# A nanobody against a Nannocystis DUF4180 protein

Our target is the DUF4180 domain-containing protein from Nannocystis.

Target sequence: MTAPQLRQIGATQILVLPDTGPSIGTVDDAIQLIGDASGSGADTVVIPVARLHSDFLVLRTRMAGEFTQKFVIYQRRLVLLGDLSLALIDSDALRDYVREANRGDSVWFFADWPELERRLAGDPG

Starting nanobody, numbered sequentially along the chain: QVQLVESGGGLVQAGGSLRLSCAASESLSSIYHIGWFRQAPGPEREFVATIRLGGDKLYYRNSVKGRFTISRDNAKNTVYLQMNNMKPEDTAVYYCAALLRSSYSLGNVKVYWGQGTQVTVSS

Predicted structure:
Amino acid sequence: MTAPQLRQIGATQILVLPDTGPSIGTVDDAIQLIGDASGSGADTVVIPVARLHSDFLVLRTRMAGEFTQKFVIYQRRLVLLGDLSLALIDSDALRDYVREANRGDSVWFFADWPELERRLAGDPG
Amino acid sequence: QVQLVESGGGLVQAGGSLRLSCAASESLSSIYHIGWFRQAPGPEREFVATIRLGGDKLYYRNSVKGRFTISRDNAKNTVYLQMNNMKPEDTAVYYCAALLRSSYSLGNVKVYWGQGTQVTVSS
Repeated sequence: MTAPQLRQIGATQILVLPDTGPSIGTVDDAIQLIGDASGSGADTVVIPVARLHSDFLVLRTRMAGEFTQKFVIYQRRLVLLGDLSLALIDSDALRDYVREANRGDSVWFFADWPELERRLAGDPG
Repeated sequence: QVQLVESGGGLVQAGGSLRLSCAASESLSSIYHIGWFRQAPGPEREFVATIRLGGDKLYYRNSVKGRFTISRDNAKNTVYLQMNNMKPEDTAVYYCAALLRSSYSLGNVKVYWGQGTQVTVSS
């Protein structure tokens, strides 16, 4: 609830961040989280969307791009978990970004845990 | 696949009221999030008022809060926008847009748009 927790789904070890805490969005935040994941043996980090800086998904700020690039470079999977439906209706660019991210293996967007579980259970996406 | 048909647009004097309707070709139970967006002359449309269905969370643009009310009628598969105390800056083409549960849950996000209805507020 108030601290990151480790969870395992099949062969995937996941560091799950709590719903509350300081906002997340900077490159320094990404580097810290990747380090925390590596130290705990997690290959995947789940960040609730409620934790994201308010500008994170405003794509012209490049915050999401720079943040997520670190996960690609350091070969850790990032999952952004939660309800983005208003933002997705409101922004064609965000829809394109999310669609392309979900086709790959490095950055995923899902509304809830069951969707993440289904993807990890063998849906190659 | 859903079709959305807007109605109720027109010309209104400043301070007046209009009610827009958005009729969906499918049950509202198949829709995750639906509502109203508008575009004045310019490159970007902006959200006005939306409902996340299934517990009905309502969202309003700050400039319309207290003046506009979004509501729905499940029996008619229709979402309404009641616009009161209208101002010239509310002049725009108003679009209904919806995100289906199947599109959102599957990670292949697709938004469905109506064709729009013109609202003009004269001063």

Every structure and binding effect here is computed, not measured.

## Contacts from the CDR loops

We begin in the nanobody's CDR3 with p.Val111Leu. The valine rests against the target's Ile89 and Arg95. This swap comes out far behind the starting design in the prediction. The model finds no convincing placement for the binder, so we can only infer that a longer side chain fits poorly here.

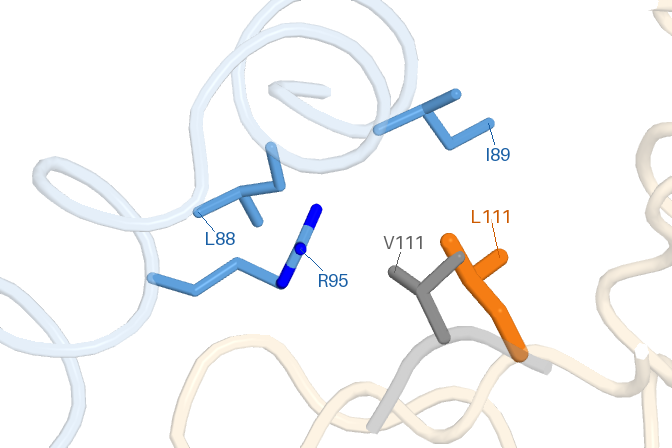
Here is p.Val111Leu, with the old side chain in gray, the new one in orange, and target residues Leu88, Ile89 and Arg95 in blue. Throughout, dashed lines are the polar contacts of just the one model drawn; the text goes by what most predictions agree on, which may be fewer bonds.

Also in CDR3, take p.Tyr104Ser. The tyrosine hydrogen-bonds to the target's Asp83 and the backbone of Gly82 and Leu84, and touches Ser85, Leu88 and Ala111. The swap is predicted to weaken binding. Serine only grazes target Ala111 and Glu115, and is probably too short to replace the ring's packing and polar reach.

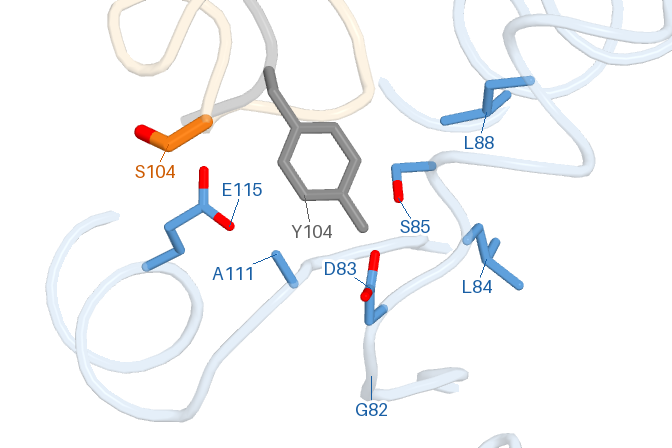
We see p.Tyr104Ser with target Gly82 through Ser85, Leu88, Ala111 and Glu115.

Now to CDR2 and p.Arg52Tyr, where the arginine forms a salt bridge with target Asp83. The variant scores far below the start. No reliable complex emerges, plausibly because a neutral ring cannot supply the charge that pairs with aspartate.

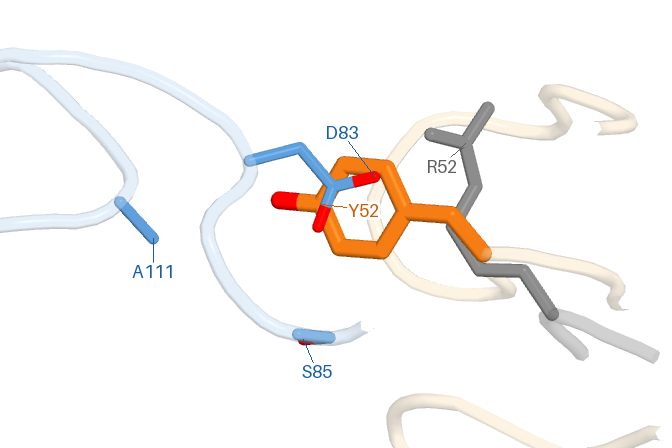
This is p.Arg52Tyr beside target Asp83, Ser85 and Ala111.

In CDR1 we have p.Tyr32Met. This tyrosine hydrogen-bonds to target Asp83 and lies against both it and Ser85. The modelled interface deteriorates sharply. Methionine touches target Ser85 and Ala111 but leaves Asp83, while the binder's Tyr104 loses its hydrogen bonds to target Asp83 and Leu84 and its contact with Ser85. Perhaps a flexible chain cannot organize this patch as the ring does.

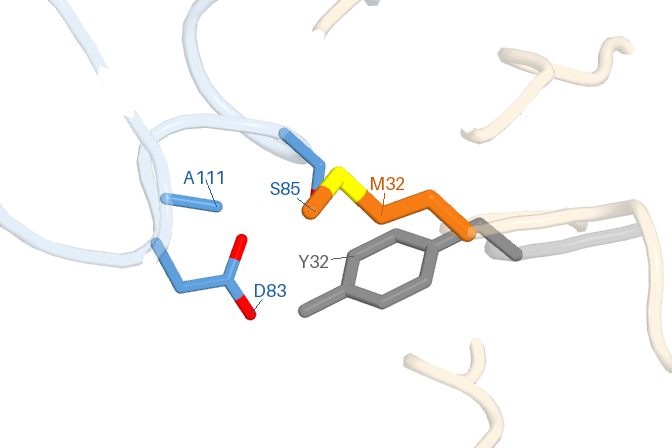
Target Asp83, Ser85 and Ala111 appear around p.Tyr32Met.

What about p.Tyr32Trp, a different ring where tyrosine meets target Asp83 and Ser85? By the model, this design is much less likely to bind. Its placement is uncertain, and the indole may simply be too bulky.

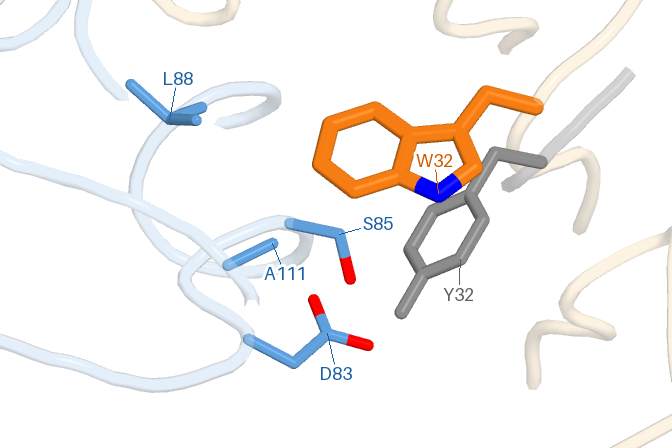
Here p.Tyr32Trp is drawn with target Asp83, Ser85, Leu88 and Ala111.

## Around the target's Ser85 helix

The next step is p.Thr50Asn, in CDR2, where threonine just brushes target Leu86. It falls far behind the start in the prediction. There is no dependable pose, and so faint a contact hardly explains the result. Threonine's branched shape may support the nanobody's own strand.

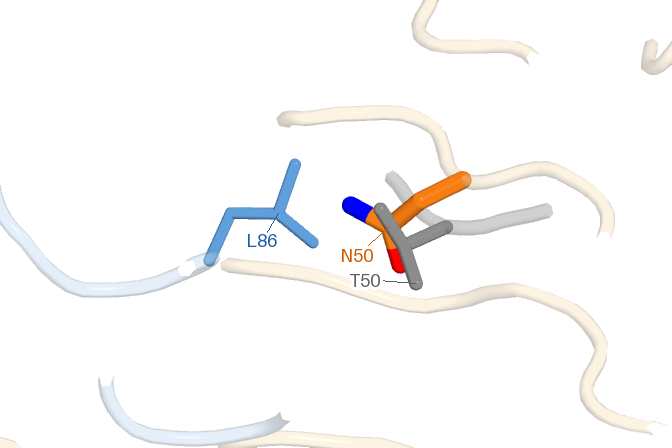
We see p.Thr50Asn near target Leu86.

At the base of CDR3, p.Leu99Pro replaces a leucine that leans on target Ser85 and Ile89. It is predicted to weaken binding severely. The model cannot settle on a complex. Proline has less hydrophobic reach and restricts the backbone, and either could be responsible.

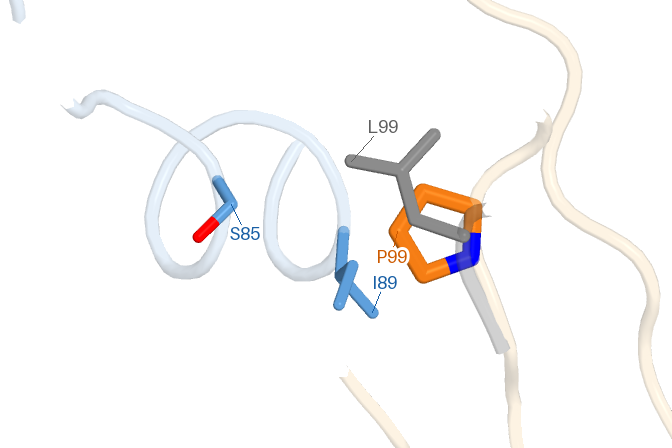
The p.Leu99Pro variant is laid onto the earlier design's pose, by target Ser85 and Ile89.

With p.Arg52Asn, a small amide replaces the CDR2 arginine that pairs with target Asp83. This scores far below the starting design. Again we get no trustworthy arrangement. Asparagine and tyrosine differ greatly in size but are both neutral, which points toward the missing charge.

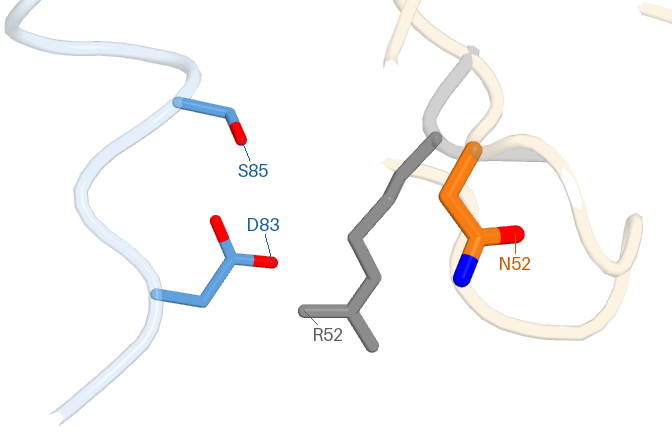
This is p.Arg52Asn with target Asp83 and Ser85.

Next, p.Leu99Tyr puts an aromatic ring where the CDR3 leucine meets target Ser85 and Ile89. The model makes this variant much less likely to bind. It cannot be placed with confidence. Taken with proline, this suggests that the position depends on leucine's moderate size and aliphatic shape.

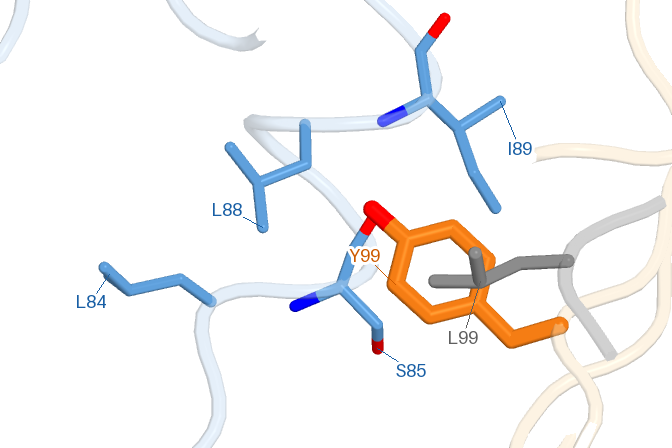
Target Leu84, Ser85, Leu88 and Ile89 surround p.Leu99Tyr.

Back in CDR2, p.Thr50Glu brings a negative charge to the threonine's glancing contact with target Leu86. The modelled interface deteriorates badly. No clear pose remains. A long, charged side chain might suit neither the nearby leucine nor the nanobody's own packing.

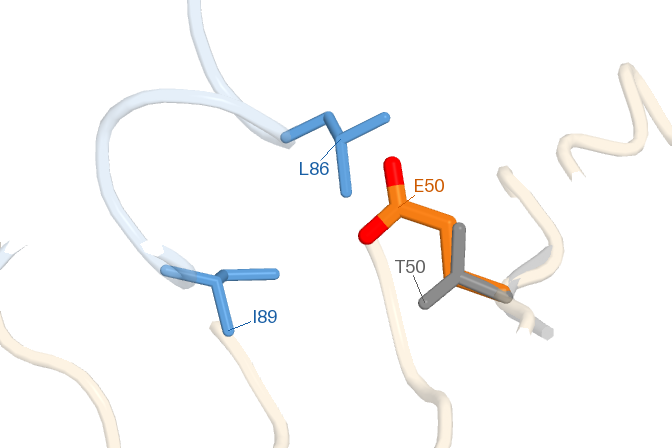
Overlaid on the earlier design's pose, p.Thr50Glu appears with target Leu86 and Ile89.

Then p.Thr50Ile keeps threonine's branching but offers target Leu86 a hydrophobic neighbor. It comes out far behind the start in the prediction, with no secure placement. So branching alone is not enough. Asparagine, glutamate and isoleucine are all somewhat larger than threonine, so its compactness or its hydroxyl may be what matters.

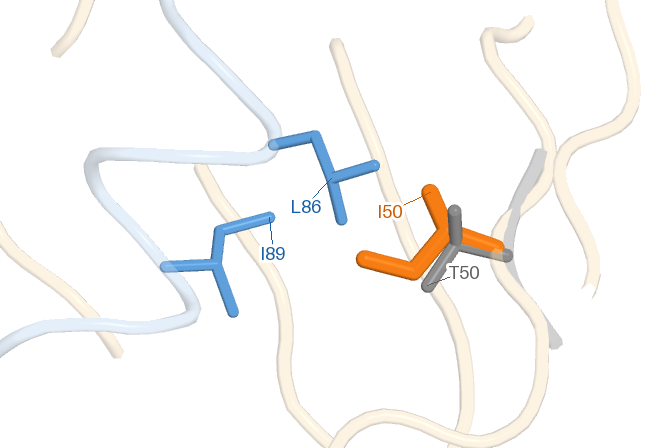
We see p.Thr50Ile superimposed on the earlier design's pose, near target Leu86 and Ile89.

## CDR3 and the neighboring CDR1

Consider p.Ser102Thr, which adds a methyl group to a CDR3 residue with no consistent target contact. It scores above the start, and we carry it forward as the best design so far.

Threonine makes no consistent contact either, but its neighbors shift. Binder Arg101 gains a salt bridge to target Glu115, binder Leu99 reaches target Leu88, and binder Tyr104 meets target Phe110 while giving up its hydrogen bond to Asp83. The binder's Tyr32 and Tyr59 stop packing against target Asp83 and Leu86, respectively. The benefit seems indirect, perhaps because the branched side chain favors a different loop shape.

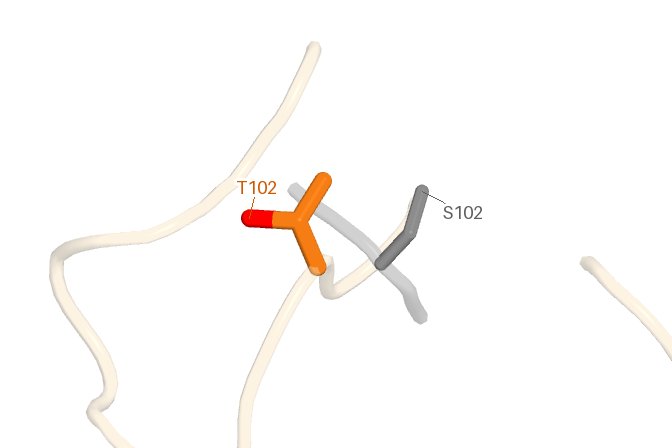
For p.Ser102Thr, the old binder is laid onto the new pose, with no target residue near enough to draw.

Further along CDR3 comes p.Leu106Trp. In the best design so far, this leucine sits against target Leu84, Phe109, Phe110 and Ala111. The swap is predicted to strengthen binding, and we keep it alongside Thr102.

Tryptophan retains those contacts and extends to target Asp83, Ser85 and Leu88. It hydrogen-bonds to the backbone of target Gly82, and its own backbone pairs with that of target Phe109. Elsewhere, binder Tyr32 hydrogen-bonds to target Asp83, binder Ser105 touches target Phe110, and binder Asn108 hydrogen-bonds to the backbone of target Gly125. The indole probably fills this largely hydrophobic patch between helix and strand more fully, while offering a donor that leucine's side chain lacks.

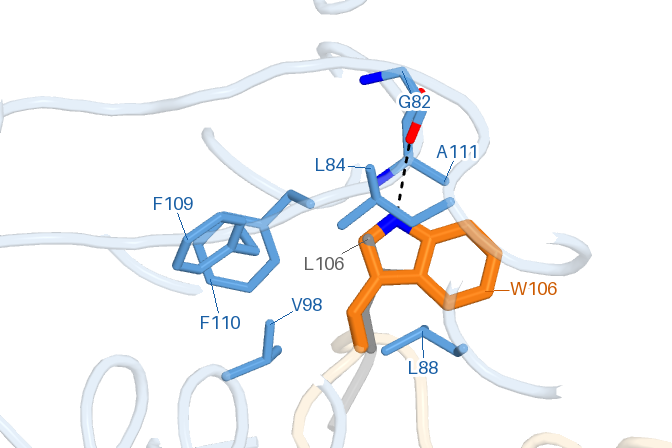
Here is p.Leu106Trp among target Gly82, Leu84, Leu88, Val98, Phe109, Phe110 and Ala111.

In CDR1, p.Tyr32Phe removes the hydroxyl from the tyrosine that hydrogen-bonds to target Asp83 and rests on it and Ser85. The prediction is about level with the best design so far, so tyrosine stays. Phenylalanine keeps only the Ser85 contact, and a separate salt bridge appears between binder Glu44 and target Arg60. Ring shape may matter more than the hydroxyl, although methionine and tryptophan were tried before CDR3 changed.

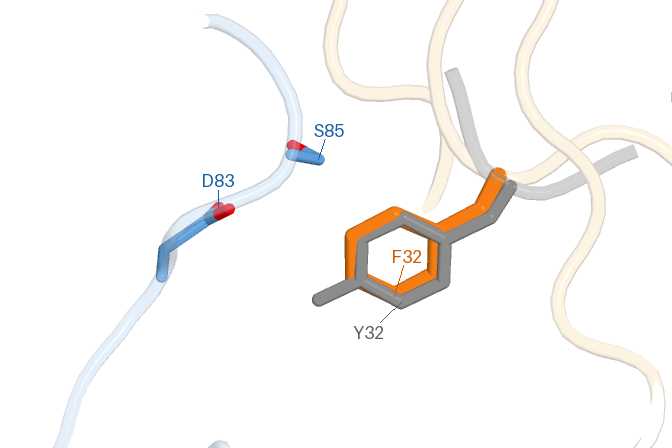
Target Asp83 and Ser85 are shown beside p.Tyr32Phe.

In CDR3, p.Val109Gly removes a side chain that lies against target Arg95. By the model, the variant is far less likely to bind than the best design so far. Its docking is unresolved. Glycine probably both gives up that packing and loosens the loop.

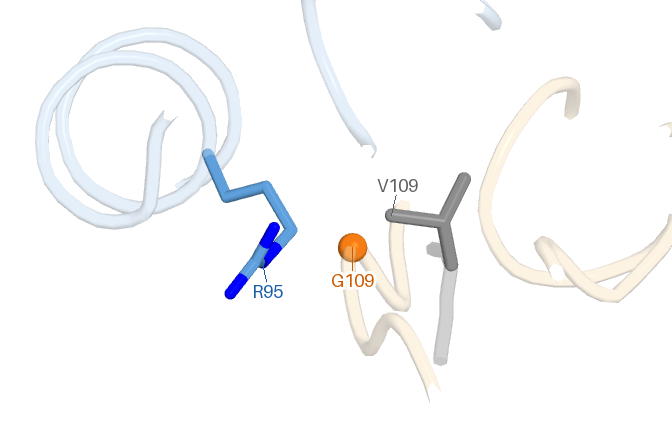
The p.Val109Gly variant is placed on the earlier design's pose, next to target Arg95.

## The interface as a whole

The best design overall carries p.Ser102Thr and p.Leu106Trp. It comes out far ahead of the start in the prediction, and the model is confident in its interface.

Final sequence: QVQLVESGGGLVQAGGSLRLSCAASESLSSIYHIGWFRQAPGPEREFVATIRLGGDKLYYRNSVKGRFTISRDNAKNTVYLQMNNMKPEDTAVYYCAALLRTSYSWGNVKVYWGQGTQVTVSS

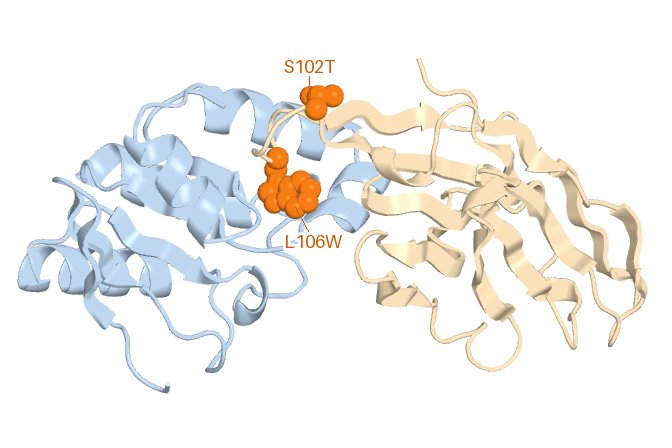
The whole complex shows the target in pale blue and the binder in pale orange, with side chains that differ from the start as orange spheres.

So what does this target want? Along its helix, around Leu86, Leu88 and Ile89, the predictions favor closely fitting hydrophobic partners: the binder's Leu99 and Val111, its framework residues Phe37, Phe47 and Trp113, and its His33, which also hydrogen-bonds to target Ser85. Between that helix and the target's Phe109 and Phe110, they favor a large aromatic with a hydrogen-bond donor at binder position 106, with Thr102 apparently shaping the loop.

They also favor positive charges facing the target's acids, with binder Arg52 opposite Asp83 and binder Arg101 opposite Glu115. A tyrosine or phenylalanine ring suits binder position 32. Tyrosine is preferred to serine at 104, though that comparison predates its move toward target Phe110 and the C-terminal residues.

On the binder, the predictions argue against neutralizing Arg52, enlarging Thr50 or Val111, putting methionine or tryptophan at 32, putting proline or tyrosine at 99, and stripping Val109 down to glycine.